# Mutating a minibinder against an HxlR family transcription regulator

The target was an HxlR family transcription regulator: MTDTDRLPAWCPGDSWCSITTTASLVGKKWHPVIIHRLLSEGPLGFNALQEEVDGISSKVLSESLDDLEDKQIVSRTIVSEKPVRVEYALTELGQSLEPVVSSMAEWGHQHLDPVDEEAASVV

The starting binder was: MSSNLSPDALKAIMKMILRFVMYAFYGGGDTEDDVDKMYEKIEADPELKKSFMELMEKLVKNLAPLAEDLKKKLQ

Backbone model:
């Protein structure tokens, strides 16, 4: 069941399956921080989002946004046609991850040294 | 925790969540060795382990109502 849905081959229990499902969707290297920036600052254009995610290349950001859009976590909207401007925002499903992302950010702030990103989003 | 996880499954989930947290705070850098080191810190420190288990319980609670929507997105 889980392998055909990109879940891990094991699923330890019903409530824990939602955690492993979430890990399969958004557990890639850059996905958590992209989601966090869009929660805090979105909607954002590509270059603005790249500025909010220190160290990400344009190629990796584009691939990450494509993957998040395919999973319906992020939406892409053309907001201008001359010149073409695109904005990225969280979908309703992506917004619903806010308590999860906030809980992880809070724990990281208390127990990890922060990176150059906002560490105290729960203030 | 009220879950019926085996010790091996619990360890796997703890490392998965820890990886998420560290990706969010350290970016896409070299985190895998740091994940293992941090996991060992958590297992060695009862207060830290209790705090991390409380995080896991919050995640279960917050993800339970989303489970069906998340499963659809893997379709």
């Amino acid at each position: 069941m889980t392998d055909t849905d990109r879940l891990p081959a094991w699923c330890p229990g019903d409530s824990w399956c939602s955690i492993t499902t979430t890990a399969s969707l958004v557990g890639k290297k850059w996905h958590p921080v992209i989601i966090h920036r869009l929660l805090s600052e979105g909607p954002l254009g590509f270059n603005a989002l790249q500025e909010e995610v220190d160290g990400i290349s344009s190629k990796v950001l584009s691939e990450s946004l494509d993957d998040l859009e395919d999973k319906q976590i992020v939406s892409r909207t053309i907001v201008s046609e001359k010149p073409v401007r695109v904005e990225y925002a969280l979908t309703e499903l992506g917004q619903s991850l806010e308590p999860v992302v906030s809980s992880m950010a809070e724990w990281g702030h208390q127990h990890l040294d922060p990176v150059d990103e906002e560490a105290a989003s729960v203030v | 925790m009220s879950s019926n996880l085996s010790p091996d499954a619990l360890k796997a989930i703890m490392k998965m969540i820890l990886r998420f947290v560290m990706y969010a705070f350290y970016g896409g850098g070299d985190t895998e060795d740091d994940v293992d080191k941090m996991y060992e810190k958590i297992e060695a420190d009862p207060e830290l382990k209790k705090s991390f288990m409380e995080l896991m319980e919050k995640l279960v609670k917050n993800l339970a109502p989303l489970a069906e929507d998340l499963k659809k997105k893997l379709q």

Every effect on binding described here, like every structure, was predicted by computation rather than measured.

1. The first mutant combined p.Ile13Leu, p.Phe20Ile, p.Ala24Lys and p.Phe52Leu, and it ranked far below the starting design, which remained the reference, our best design so far. Binder Phe20 had rested against target Val26, Gly27 and Met104, while Ala24 had grazed target Pro32 and Val33. The mutant could not be placed reliably on the target, so there were no new contacts to explain the drop.

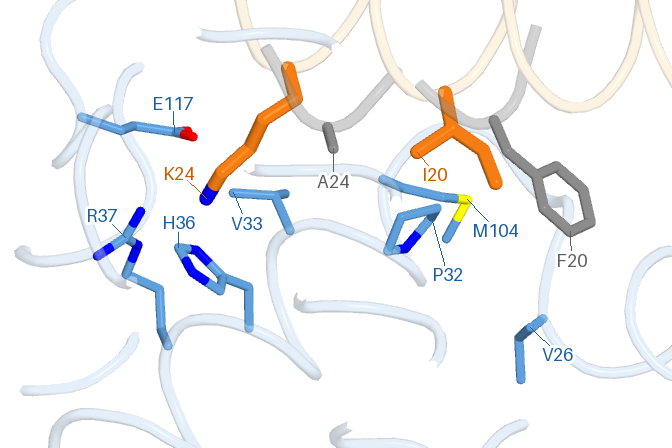
Mutations p.Phe20Ile and p.Ala24Lys overlaid on the starting pose, with old side chains gray, new ones orange, and target residues, including Val26, Pro32 and Met104, blue. The close-ups each come from a single predicted structure, whose polar contacts are dashed; the text counts only contacts that most of the models share.

2. With p.Ser2Phe, p.Ala9Gln and p.Lys73Val, predicted affinity increased, giving us a new reference. Binder Phe2 reached target Trp16, and Gln9 added target Trp10 while keeping Pro12. In the binder's fourth helix, position 73 moved from target Leu93 to Leu25, Lys71 and Gln72. Added packing at either end of the binder may have helped.

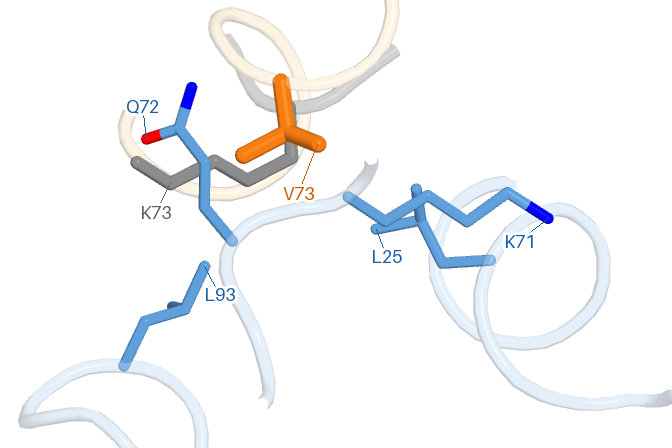
Mutation p.Lys73Val beside target Leu25, Lys71, Gln72 and Leu93.

3. Next came p.Met1Ser and p.Phe25Tyr, which came out ahead in the prediction and were kept. The binder's first residue let go of target Trp16. Tyr25, in the first helix, held target Gly108, His109 and Leu112 but lost Asp113 and Pro114. Elsewhere, binder Ala24 gained target Ala105, and binder Met38 gained target Trp107. These mixed changes offered no clear cause.

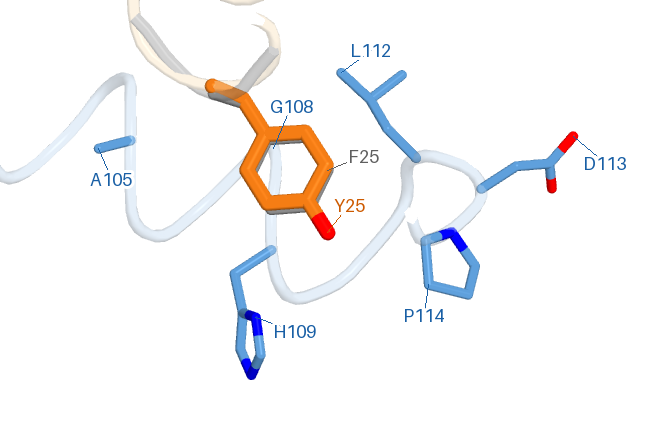
Mutation p.Phe25Tyr near target Gly108, His109 and Leu112.

4. The mutant with p.Phe20Val, p.Val21Met, p.Gly28Asn and p.Leu70Ala was a far poorer predicted binder. Binder loop position 28 lost its backbone hydrogen bond to target Lys29, and Ala70 touched target Thr21 instead of Leu25. Met21 kept valine's partners. Shrinking the hydrophobic side chains at 20 and 70 plausibly loosened the packing, although no mutation was tested alone.

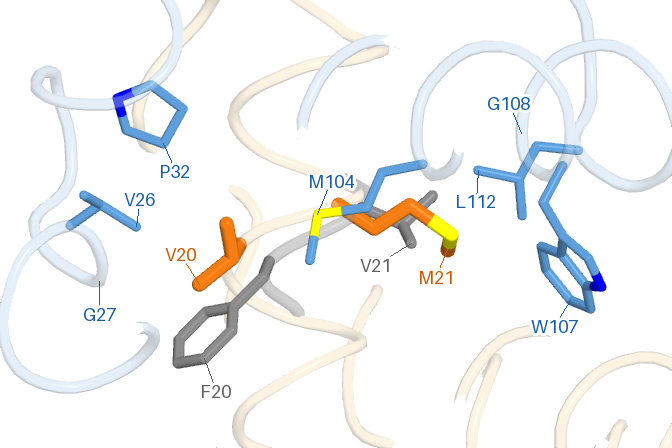
Mutations p.Phe20Val and p.Val21Met with target Val26, Met104 and Trp107.

5. Pairing p.Phe2Leu with p.Ser51Phe left predicted affinity about the same, and the reference stood. Binder Leu2 touched target Trp16, which Phe2 no longer held steadily. In the third helix, Ser51 had hydrogen-bonded to target Trp107 and His111; phenylalanine bonded to the first through its backbone and leaned on the second. Packing may have compensated for the lost bond.

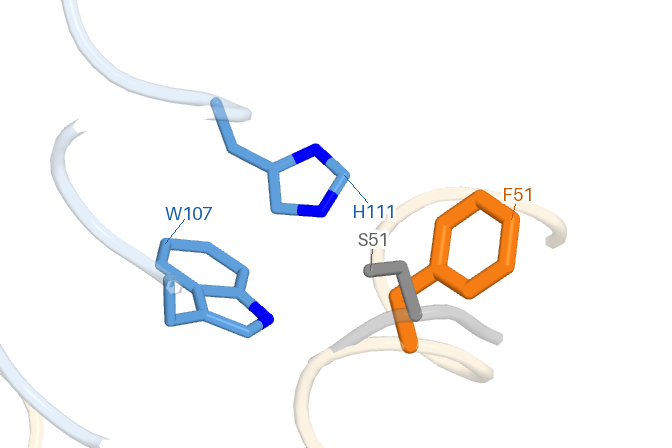
Mutation p.Ser51Phe beside target Trp107 and His111.

6. Together, p.Phe2Asn, p.Ile13Leu, p.Leu66Val and p.Leu70Met ranked about level with the reference and were not kept. Binder position 13 shifted from target Trp10 and Pro12 to Trp16. Binder Val66 still met target Ser96, and Met70 still met target Leu25, suggesting that another sizeable hydrophobic side chain could stand in for leucine at 70.

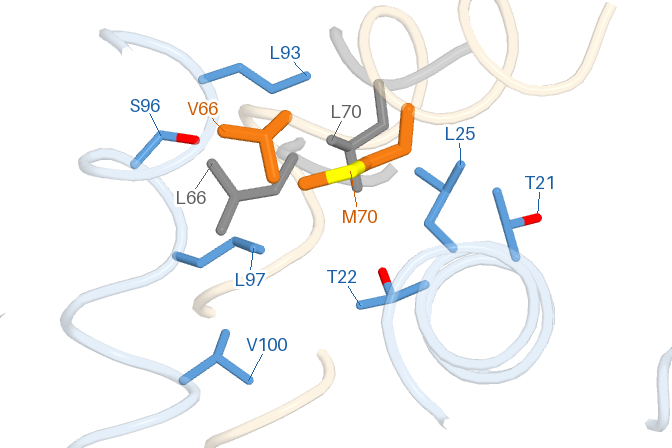
Mutations p.Leu70Met and p.Leu66Val near target Leu25, Leu93 and Ser96.

7. The mutant carrying p.Phe20Met and p.Asp69Arg scored above the reference and replaced it. Binder Met20 kept phenylalanine's partners, target Ala23, Gly27 and Met104, where its flexible chain may have fitted more easily. In the fourth helix, Arg69 lay against target Leu93, which the shorter aspartate had only brushed. Either mutation could have supplied the gain.

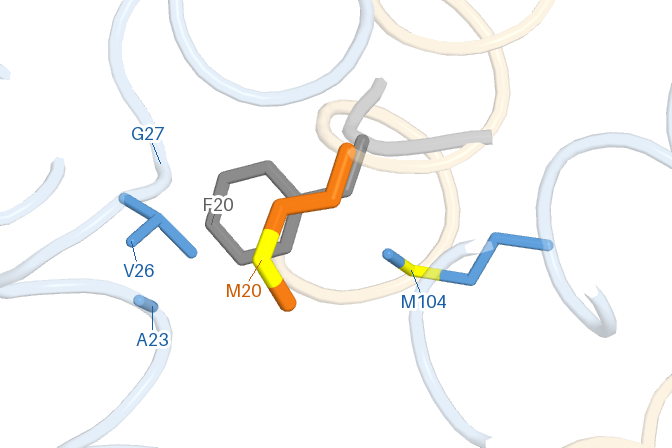
Mutation p.Phe20Met among target Ala23, Val26, Gly27 and Met104.

8. Predicted affinity decreased with p.Leu5Tyr, p.Val21Ala, p.Gly29Val and p.Val73Asp. Binder Tyr5 added target Trp10, but Ala21 no longer reached target Trp107. Binder Asp73 exchanged packing against target Leu25 and Lys71 for a backbone hydrogen bond with Gln72. The lost nonpolar contacts probably outweighed the additions, and the reference stayed.

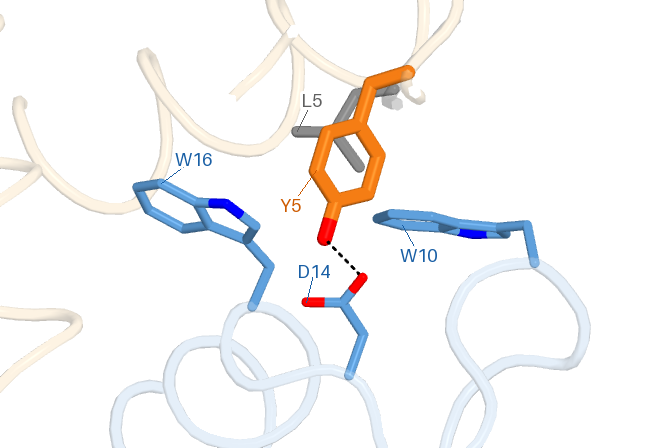
Mutation p.Leu5Tyr beside target Trp10, Asp14 and Trp16.

9. Then p.Leu48Phe, p.Arg69Pro and p.Leu70Lys came out far behind in the prediction. Binder Phe48 retained target Trp107 and His111, whereas Pro69 and Lys70 lost their hold on target Leu93 and Leu25, respectively. Proline tends to disrupt helices, and lysine brought charge to a hydrophobic patch, so the fourth helix was the likelier source of trouble.

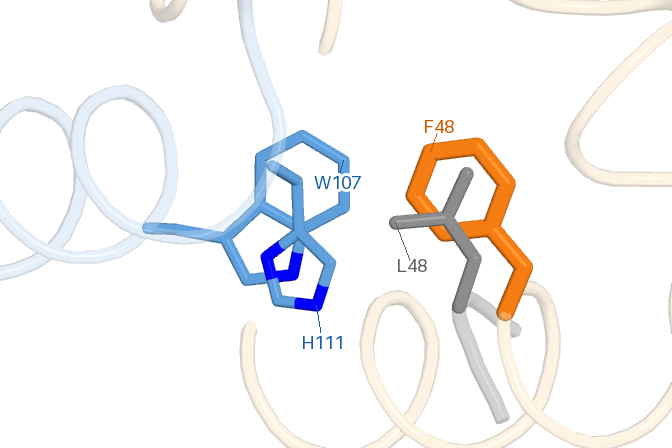
Mutation p.Leu48Phe with target Trp107 and His111.

10. The combination of p.Tyr23Gln, p.Tyr25Trp, p.Leu55Asn and p.Lys58Asn ranked far lower than the reference. New hydrogen bonds did form, from binder Gln23 to the backbone of target Gly27 and from both asparagines to target Ser103. Apparently they could not replace the broad nonpolar surfaces of binder Tyr23 and Leu55, though the bulkier Trp25 may also have contributed.

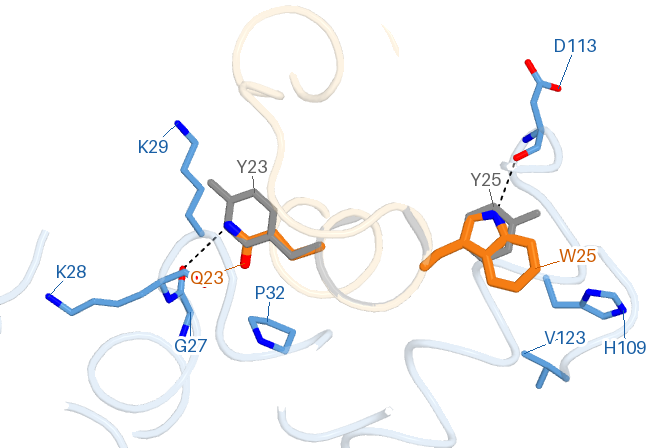
Mutations p.Tyr25Trp and p.Tyr23Gln near target Gly27, Lys29, Pro32 and His109.

11. With p.Ala24Gly, p.Tyr25Phe, p.Asp30Val and p.Leu66Val, the mutant was a better predicted binder and became the reference. Binder Asp30, in a loop, had sat near the similarly charged target Asp54; valine removed that charge and made a backbone hydrogen bond to target Lys29. Binder Phe25 traded target Val115 for Pro114, while Gly24 and Val66 made only glancing contact. Relief of repulsion was a plausible contributor, but was never isolated.

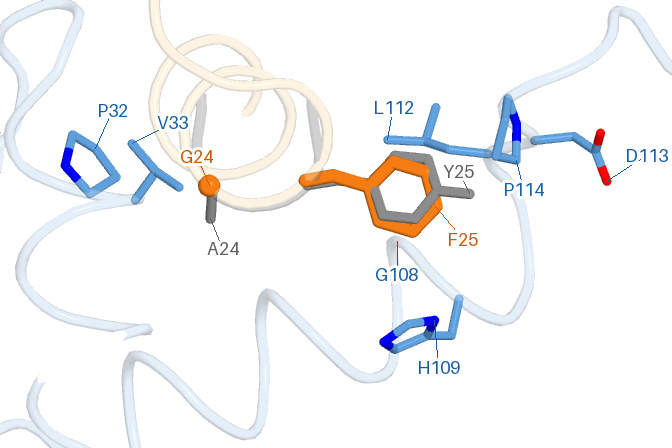
Mutations p.Tyr25Phe and p.Ala24Gly with target Pro32, Val33, Leu112 and Pro114.

12. The pair p.Phe25Asp and p.Lys41Ile scored below the reference. Binder Phe25 had covered target Gly108, His109, Leu112 and Pro114. Aspartate gave up that packing and put a negative charge near target Asp113. This seemed the likelier cause, since Lys41, in the binder's second helix, had scarcely reached target Glu118.

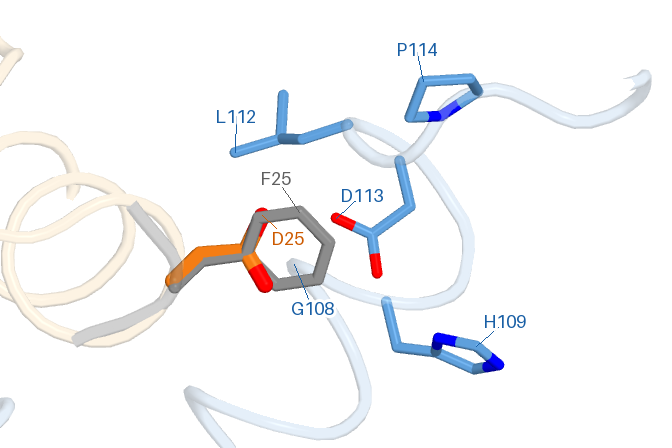
Mutation p.Phe25Asp beside target Leu112, Asp113 and Pro114.

13. Introducing p.Met20Phe, p.Phe25Tyr, p.Met38Phe and p.Val73Ile decreased predicted affinity. Binder Phe20 exchanged target Ala23 for Val26 and Pro32, and Tyr25 exchanged target His109 and Pro114 for Val123. Binder Phe38 and Ile73 kept the existing partners. Larger side chains may have shifted the fit, but the contacts singled out none of them.

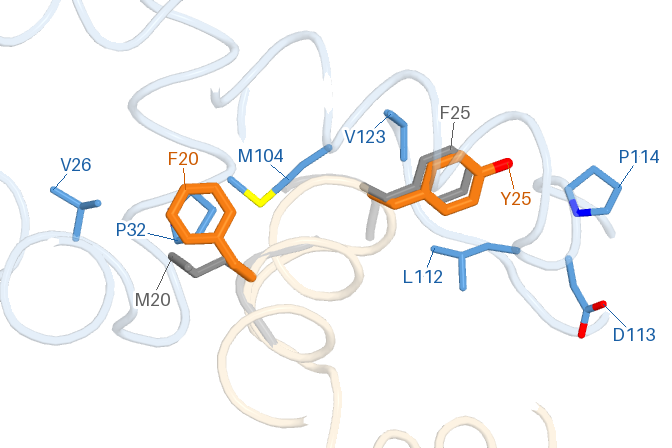
Mutations p.Phe25Tyr and p.Met20Phe near target Val26, Pro32, Met104 and Leu112.

14. The mutant with p.Lys41Glu, p.Lys58Asn and p.Leu70Lys fell far behind in the prediction. Binder Leu70 had nestled among target Leu25, Leu93 and Leu97; lysine swapped the last of these for target Thr21. Binder Asn58 lost contact with target Ser103, as did the hydrogen bond from binder Asn62. Placing a charge among leucines was probably costly, consistent with mutant 9.

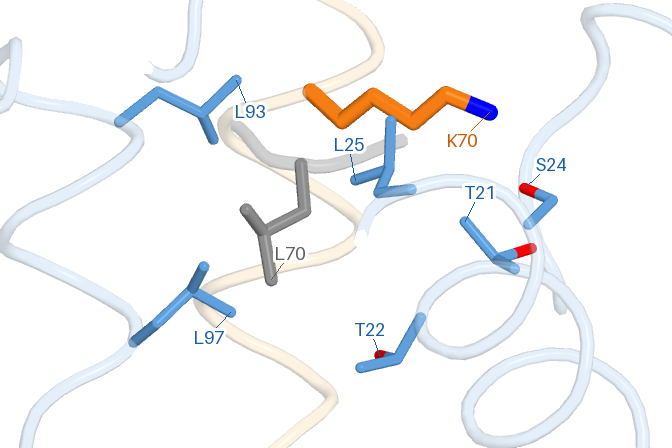
Mutation p.Leu70Lys among target Thr21, Leu25, Leu93 and Leu97.

15. Combining p.Gly24Arg and p.Gly27Trp gave a far poorer predicted binder. Both side chains gained contacts: Arg24 hydrogen-bonded to target His36, and Trp27 lay against target Val33, Arg37 and Val53. However, binder Ile13 and Ile17 lost target Ile19, and binder Tyr23 lost target Gly27. The added bulk may have levered the first helix out of position.

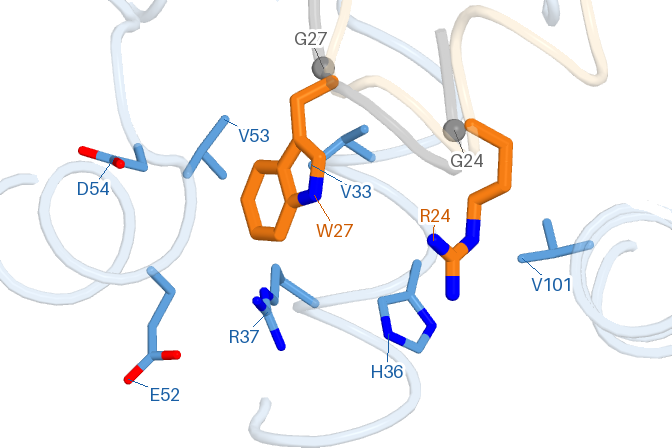
Mutations p.Gly24Arg and p.Gly27Trp with target Val33, His36, Arg37 and Val53.

16. With p.Arg69Asn and p.Leu70Gly, the mutant ranked lower than the reference. Binder Asn69 still touched target Leu93 but lacked arginine's salt bridge to target Glu92. Gly70, having no side chain, gave up the packing against the target's leucine cluster. Both losses probably mattered, and glycine may also have weakened the helix.

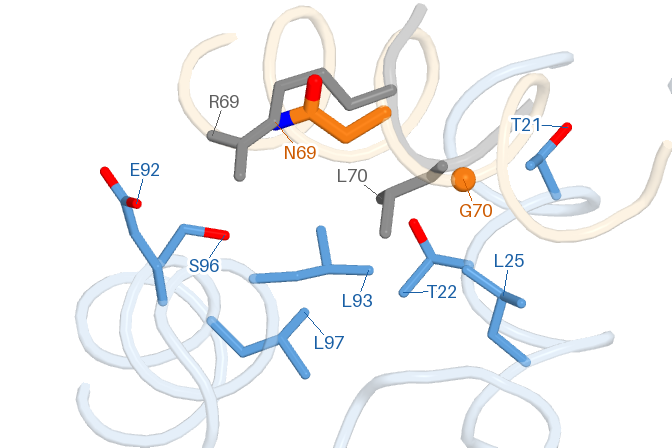
Mutations p.Leu70Gly and p.Arg69Asn near target Leu25, Glu92, Leu93 and Leu97.

The best design overall was mutant 11, which ranked far above the start and had a confidently predicted interface. It carried p.Met1Ser, p.Ser2Phe, p.Ala9Gln, p.Phe20Met, p.Ala24Gly, p.Asp30Val, p.Leu66Val, p.Asp69Arg and p.Lys73Val, with position 25 back at phenylalanine.

Its sequence was: SFSNLSPDQLKAIMKMILRMVMYGFYGGGVTEDDVDKMYEKIEADPELKKSFMELMEKLVKNLAPVAERLKKVLQ

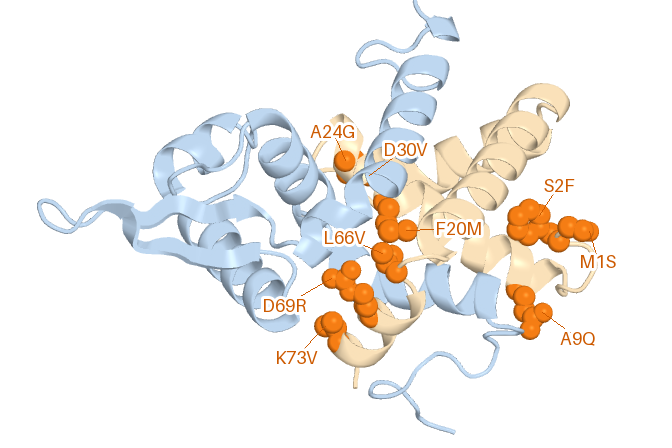
The final complex, with the target pale blue, the binder pale orange, and side chains that differ from the start as orange spheres.

So what did this target want? Because mutations came in groups, the preferences at single positions remained inferences. Along the binder's first helix, the predictions favored mostly nonpolar side chains: flexible Met20 against target Ala23 and Met104, Val21 against target Trp107, aromatic Tyr23 beside target Pro32, and phenylalanine or perhaps tyrosine at 25 against target Leu112. They also favored small residues at binder positions 24 and 27 and an uncharged one at 30.

Further along, the favored designs kept binder Leu48, Phe52 and Leu55 around target Trp107. In the fourth helix, they placed leucine at 70 among the target's leucines, with methionine apparently tolerated, flanked by binder Val73 and by Arg69 facing target Glu92.

The predictions went against mutants with lysine or a very small residue at binder position 70, aspartate at 25 or 73, proline at 69, or a long charged side chain at 24. Overall, they favored preserving hydrophobic packing over adding hydrogen bonds or bulk at its expense.